The target was a DUF2383 domain-containing protein from Rhodobacterales. Its binding site lay along a helix that offered mostly nonpolar side chains, along with an arginine and a histidine. The starting design was an 80-residue minibinder that set two helices against this surface. All structures and effects on binding described here were computed, and none was measured.

Target sequence: MSQRLNNLNTIVAVLKSGAEFYRKASRATGKTELESLFIEHAELREKVAVELSELIDEAGHEPAEASTVEQGRAHLTRIGTIFNDRDDTLVSGLEEHEDRTLAAFREAIQHRDNERDKPMLESYMQMFQHSHDKMRALKQAA

Starting binder sequence: HPMTEEERKRERFREEILSALSFLAEFTRLLRSKLEEEERRVGGGGDSAAVIELRADLTDNRAAMAKARKELARVEAEAQ

At the start, the binder's first helix ran along the target from Thr68 to Ile82, while its second helix reached the target's Arg73 and Phe83. Each trial was compared with the current lead, the best design up to that point. Replacements always refer to the binder.

Trial 1 combined Lys34Phe, Asp57Trp and Lys67Tyr. Lys34 had rested on the target's Val69, Asp57 had formed a salt bridge with Arg73, and Lys67 had lain against Phe83. The combination was predicted to weaken binding greatly, and no reliable bound arrangement emerged. Losing the salt bridge or crowding the interface with rings could be responsible, but the three effects could not be separated.

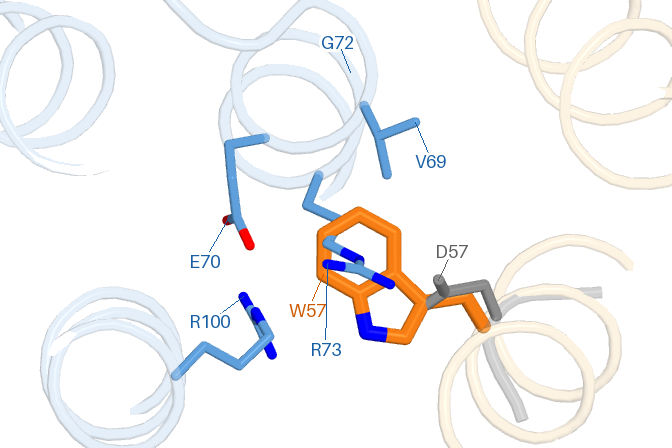
Asp57Trp, overlaid on the earlier design's pose, near target Arg73 and Arg100, with the old side chain gray, the new one orange and target residues blue. Here and below, any dashes link polar atoms that lie close in one sampled model; some don't hold up in repeat predictions, and the text doesn't count them.

Trial 2 made Leu30Ser, where the leucine had contacted the target's Thr68. This was expected to hurt badly, and the binder could not be placed with confidence. Serine is small, polar and a poor helix former, so it may have undermined the binder's own packing as well as the contact.

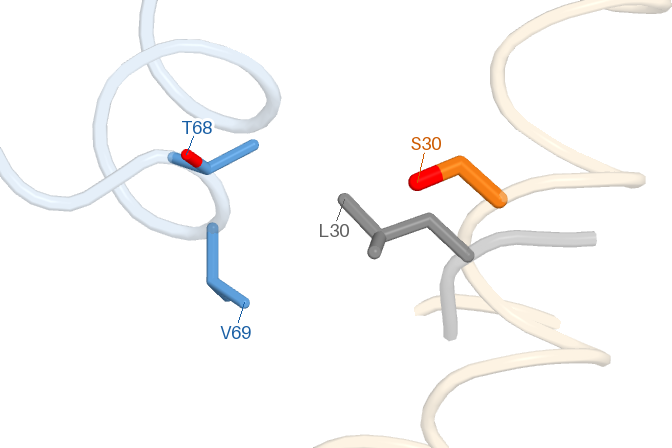
Leu30Ser beside target Thr68 and Val69.

In trial 3, Glu71Leu replaced a glutamate that lay against the target's Phe83. The variant was inferior by the score. Leucine still met Phe83, so the contacts offered no explanation, although they showed that a greasier neighbor for an aromatic ring need not score better.

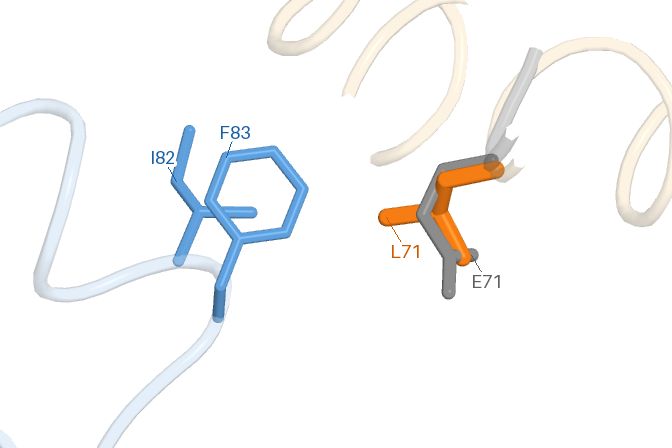
Glu71Leu with target Ile82 and Phe83.

Trial 4 introduced Phe13Arg in the first helix, where the ring had rested on the target's Ile82. Predicted binding was essentially unchanged. Arginine only grazed Ile82, which suggested that close packing there was dispensable in this design.

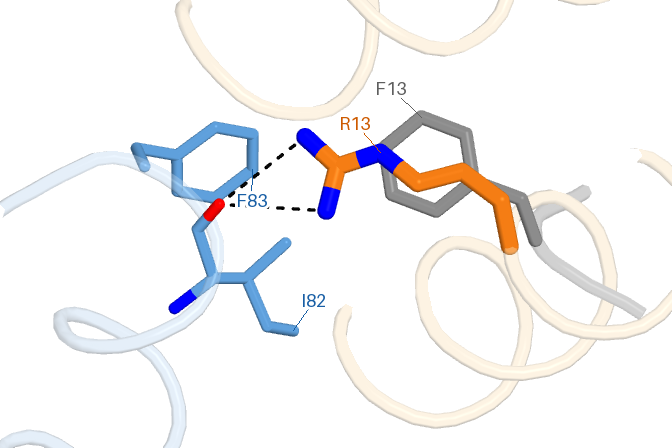
Phe13Arg near target Ile82 and Phe83.

Trial 5 tested Leu54Gln, at a leucine that only brushed the target's Arg73. The replacement was predicted to weaken binding. Glutamine made no lasting target contact, and a new salt bridge from the binder's Glu53 to Arg73 did not compensate. The leucine may have mattered mainly for holding the binder's helices together.

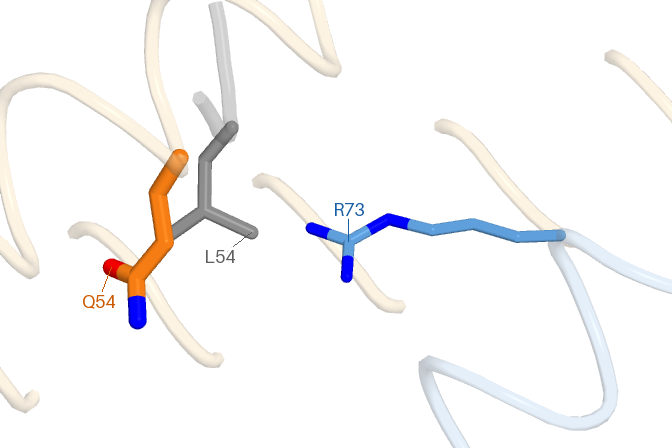
Leu54Gln near target Arg73.

Trial 6 returned to the glutamate beside the target's Phe83 with Glu71Asn. This was expected to help, and the variant became the current lead. Asparagine kept the contact, while the binder's Phe13 and Ile17 now reached Phe83 too. Since leucine had also removed the charge, the benefit perhaps came from a compact polar side chain letting the ring settle against the first helix.

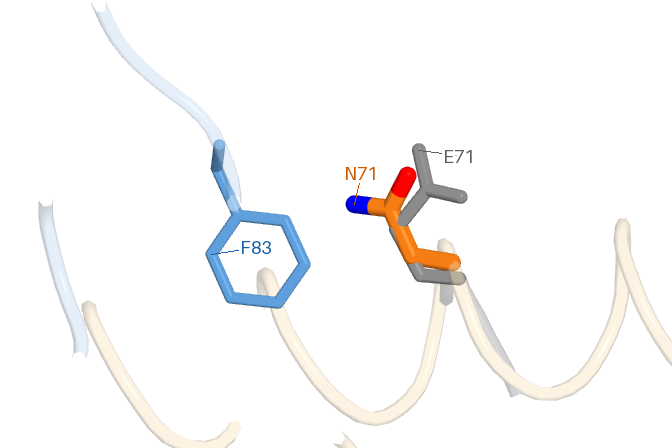
Glu71Asn beside target Phe83.

In trial 7, Glu53Leu altered a residue in light contact with the target's Arg73 and Arg100. By the score, the result was inferior. Leucine skimmed only Arg73, so it may have given up a loose electrostatic attraction without reaching far enough to pack in return.

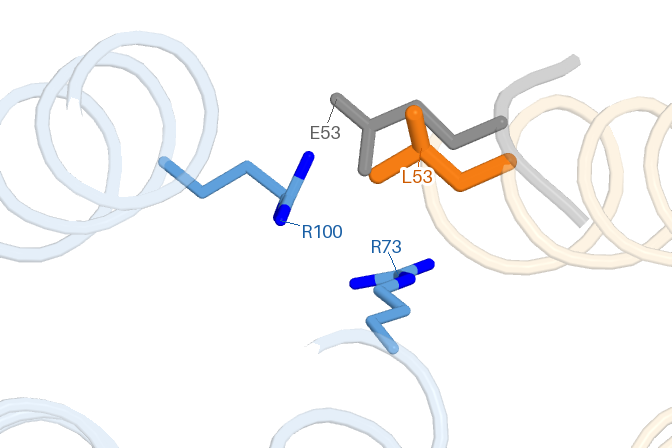
Glu53Leu with target Arg73 and Arg100.

Trial 8 made Phe13Leu, at a ring that by then touched both Ile82 and Phe83 of the target. Binding was predicted to weaken. Leucine retained only Phe83, the binder's Lys67 lost a hydrogen bond to the target's Asn84, and the binder's Ala68 parted from Phe83. Arginine had been tolerated earlier, so the shorter, branched shape may have unsettled this end of the interface.

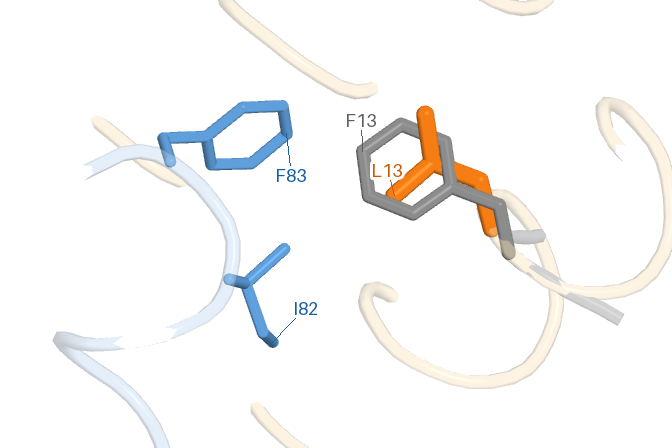
Phe13Leu near target Ile82 and Phe83.

Trial 9 brought together Glu16Asn, Phe23Leu and Leu31Met. Glu16 and Leu31 had only grazed the target's Ile82 and Val69, respectively, whereas Phe23 had covered Gly72, His75 and Ile79. The set was expected to hurt severely, and it yielded no trustworthy complex. Phe23Leu was the likeliest cause, because a flat ring suits the backbone exposed at a glycine, but it was not tested alone.

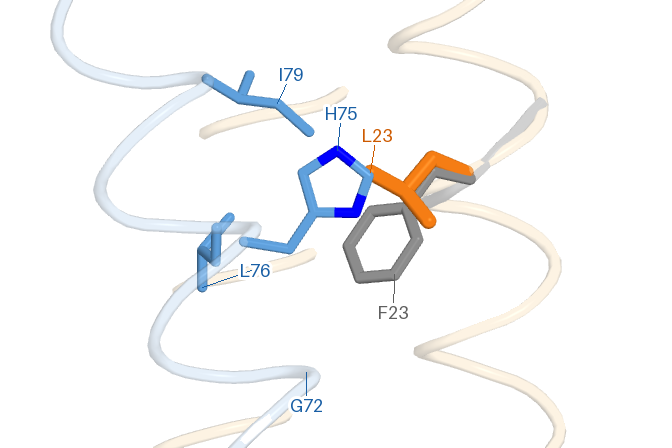
Phe23Leu, overlaid on the earlier design's pose, with target Gly72, His75, Leu76 and Ile79.

Trial 10 examined Lys67Arg. The lysine had lain along the target's Phe83 and hydrogen-bonded to Asn84. The variant was inferior to the current lead by the score. Arginine held no stable target contact, and the binder's Ala68 lost Phe83. The charge was the same, so the broader guanidinium group probably fitted less well than lysine's slender tip.

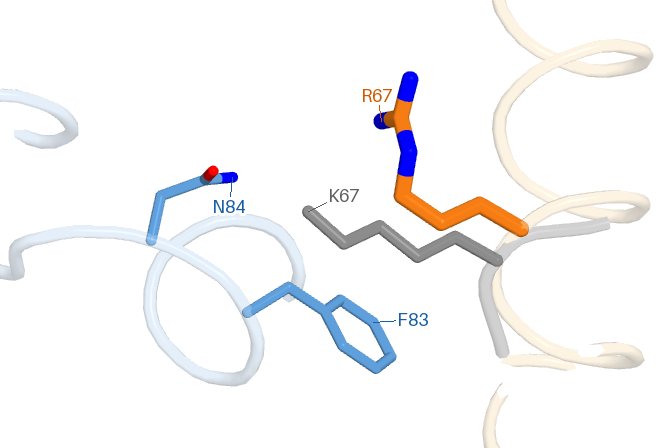
Lys67Arg beside target Phe83 and Asn84.

In trial 11, Ala64Tyr changed a second-helix residue that scarcely reached the target's Leu76. It was predicted to strengthen binding greatly and was carried forward. Tyrosine spread across Leu76, Gly80 and Phe83, apparently filling the space that the glycine left between larger side chains. The binder's Glu53 and Asp57 also gained packing against the target's Arg100 and Arg73, respectively. The gain came even though Phe13 and Ile17 let go of Phe83 and Lys67 lost its hydrogen bond.

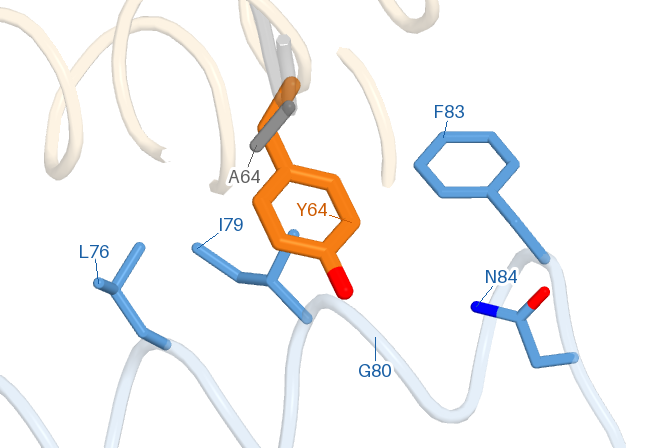
Ala64Tyr with target Leu76, Ile79, Gly80 and Phe83.

Trial 12 made Phe13Tyr, where the ring now contacted only the target's Ile82. The score stayed about level, and the current lead was kept. Tyrosine preserved the contact, and its hydroxyl seemed to add nothing.

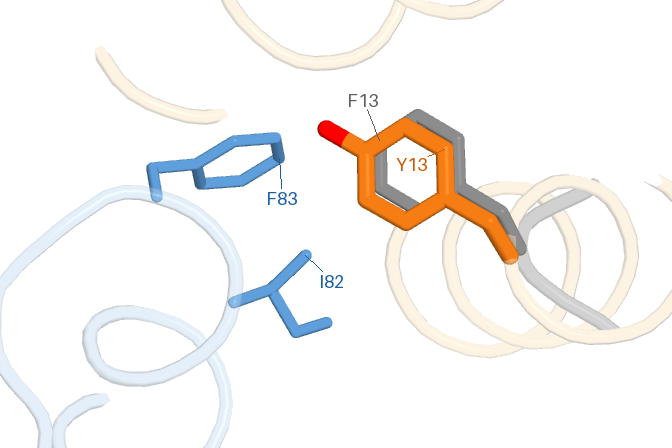
Phe13Tyr near target Ile82 and Phe83.

Trial 13 tested Ala20Ser, at an alanine facing the target's Ile79. This was expected neither to help nor to hurt. Serine still sat on Ile79, although the binder's Glu53 lost its packing on Arg100. Its similar size probably allowed the same close approach.

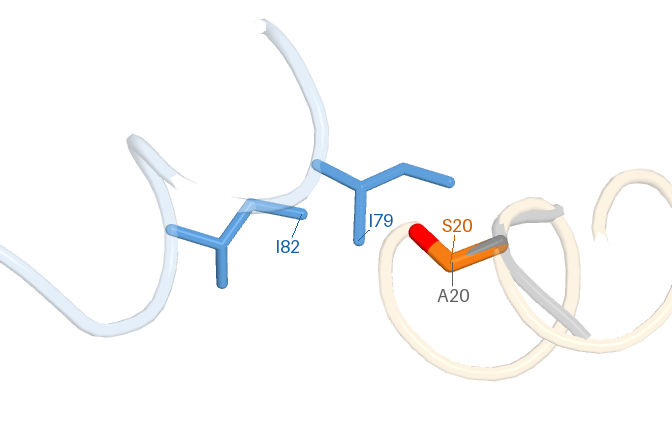
Ala20Ser beside target Ile79 and Ile82.

In trial 14, Lys34Leu replaced the lysine resting on the target's Val69. Predicted binding hardly moved. Leucine took over that contact, suggesting that either hydrocarbon chain would serve. The binder's Leu30 lost Thr68 at no evident net cost, which supported a structural explanation for the Leu30Ser result.

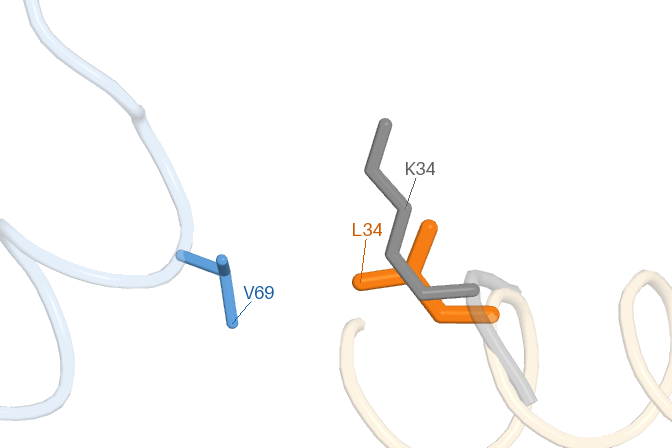
Lys34Leu beside target Val69.

Trial 15 combined Phe23Leu, Glu53Leu and Leu54Ile. Phe23 had covered the target's Gly72, His75 and Ile79, Glu53 had leaned on Arg100, and Leu54 had brushed Val69 and Arg73. The variant was far inferior by the score, with no dependable binding geometry. Both sets containing Phe23Leu had now fared badly, but Glu53Leu had been unfavorable alone and isoleucine might have disturbed the second helix, so the cause remained uncertain.

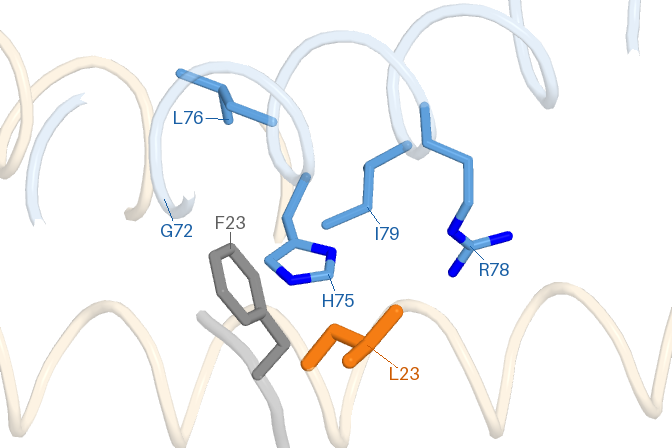
Phe23Leu with target Gly72, His75, Leu76 and Ile79.

Trial 16 reversed a charge with Glu53Arg, at the residue lying against the target's Arg100. No appreciable change in binding was predicted. The new arginine also packed against Arg100, implying that reach and surface contact mattered more than charge in the current lead.

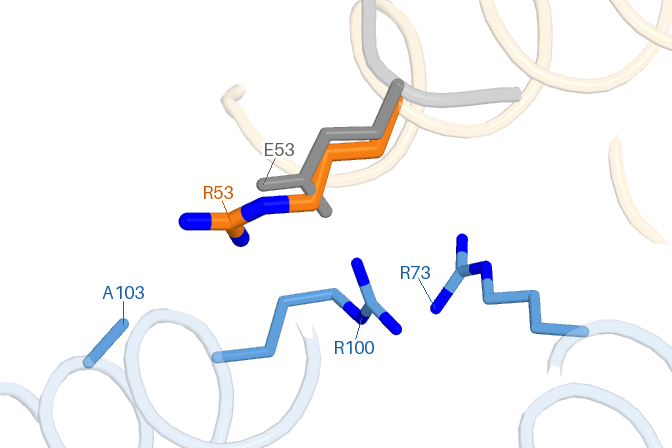
Glu53Arg near target Arg73, Arg100 and Ala103.

Trial 17 joined Thr28Glu, Glu53Phe and Asp60Arg. Of the old residues, only Glu53 had a consistent target contact, with Arg100. Together they were expected to help, and all three entered the current lead. Phe53 lay against Arg100, as aromatic rings often do with arginine. Arg60 packed along the target's Leu76 and formed a salt bridge with Glu96, while Glu28 stayed clear of the target. Elsewhere in the binder, Ile17 regained Phe83 and Asn61 met Leu76, whereas Leu30 and Asn71 lost their contacts. Arg60 offered a plausible reason for the gain, but no replacement could be credited individually.

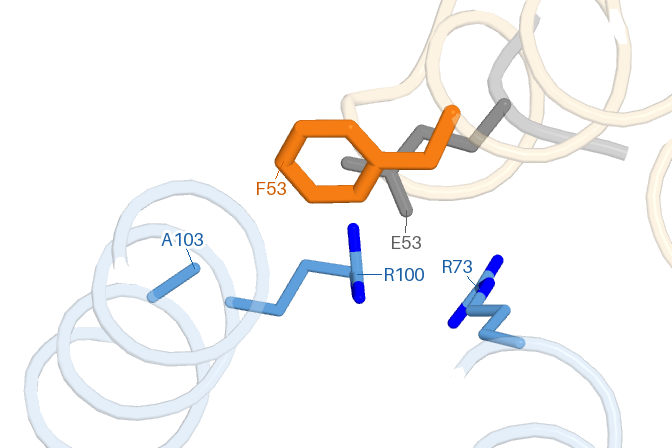
Glu53Phe near target Arg73, Arg100 and Ala103.

Trial 18 applied Lys34Leu to this new background, where the lysine still touched the target's Val69. The score was about the same. Leucine again maintained the contact, so the positive charge appeared unnecessary, and the replacement was not kept.

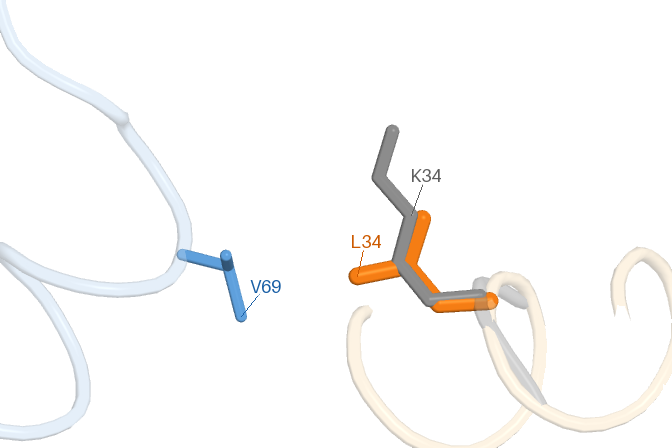
Lys34Leu next to target Val69.

Trial 19 made Asn61Asp, at an asparagine packed against the target's Leu76. The predicted effect on binding was negligible. Aspartate touched Leu76 only lightly, suggesting that this contact contributed little, and the current lead stood.

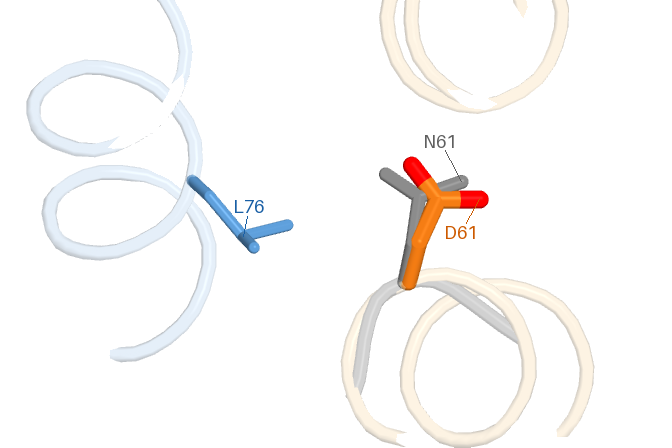
Asn61Asp beside target Leu76.

The best design overall was the one from trial 17, carrying Thr28Glu, Glu53Phe, Asp60Arg, Ala64Tyr and Glu71Asn. It was far superior to the start by the score, and its interface was modelled with confidence.

Final binder sequence: HPMTEEERKRERFREEILSALSFLAEFERLLRSKLEEEERRVGGGGDSAAVIFLRADLTRNRAYMAKARKNLARVEAEAQ

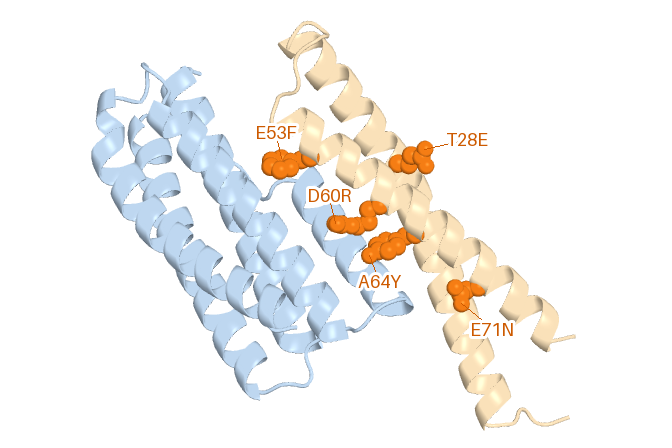
The final complex, with the target pale blue, the binder pale orange and side chains that differ from the start as orange spheres.

The predictions favored a binder that covered the target's nonpolar helix face with aromatic rings, especially at its glycines. Binder Phe23 and Phe27 lay over Gly72 and its neighbors, while Tyr64, the most beneficial single replacement, spanned Leu76, Ile79, Gly80 and Phe83. A small residue at binder position 20 and Leu24 accommodated Ile79. Around the target's Phe83, lysine was preferred to arginine at binder position 67, and asparagine to glutamate or leucine at 71.

Beside this patch, the favored design paired binder Asp57 with the target's Arg73, Arg60 with Glu96 and Phe53 with Arg100, although none of these pairings was shown to be essential by itself. Binder position 13 accepted phenylalanine, tyrosine or arginine, position 34 lysine or leucine, and position 61 asparagine or aspartate. The predictions argued against polar replacements for binder Leu30 and Leu54, against leucine at 13, 53 or 71, and, less conclusively, against giving up the Phe23 ring or placing aromatics at 34, 57 and 67 together.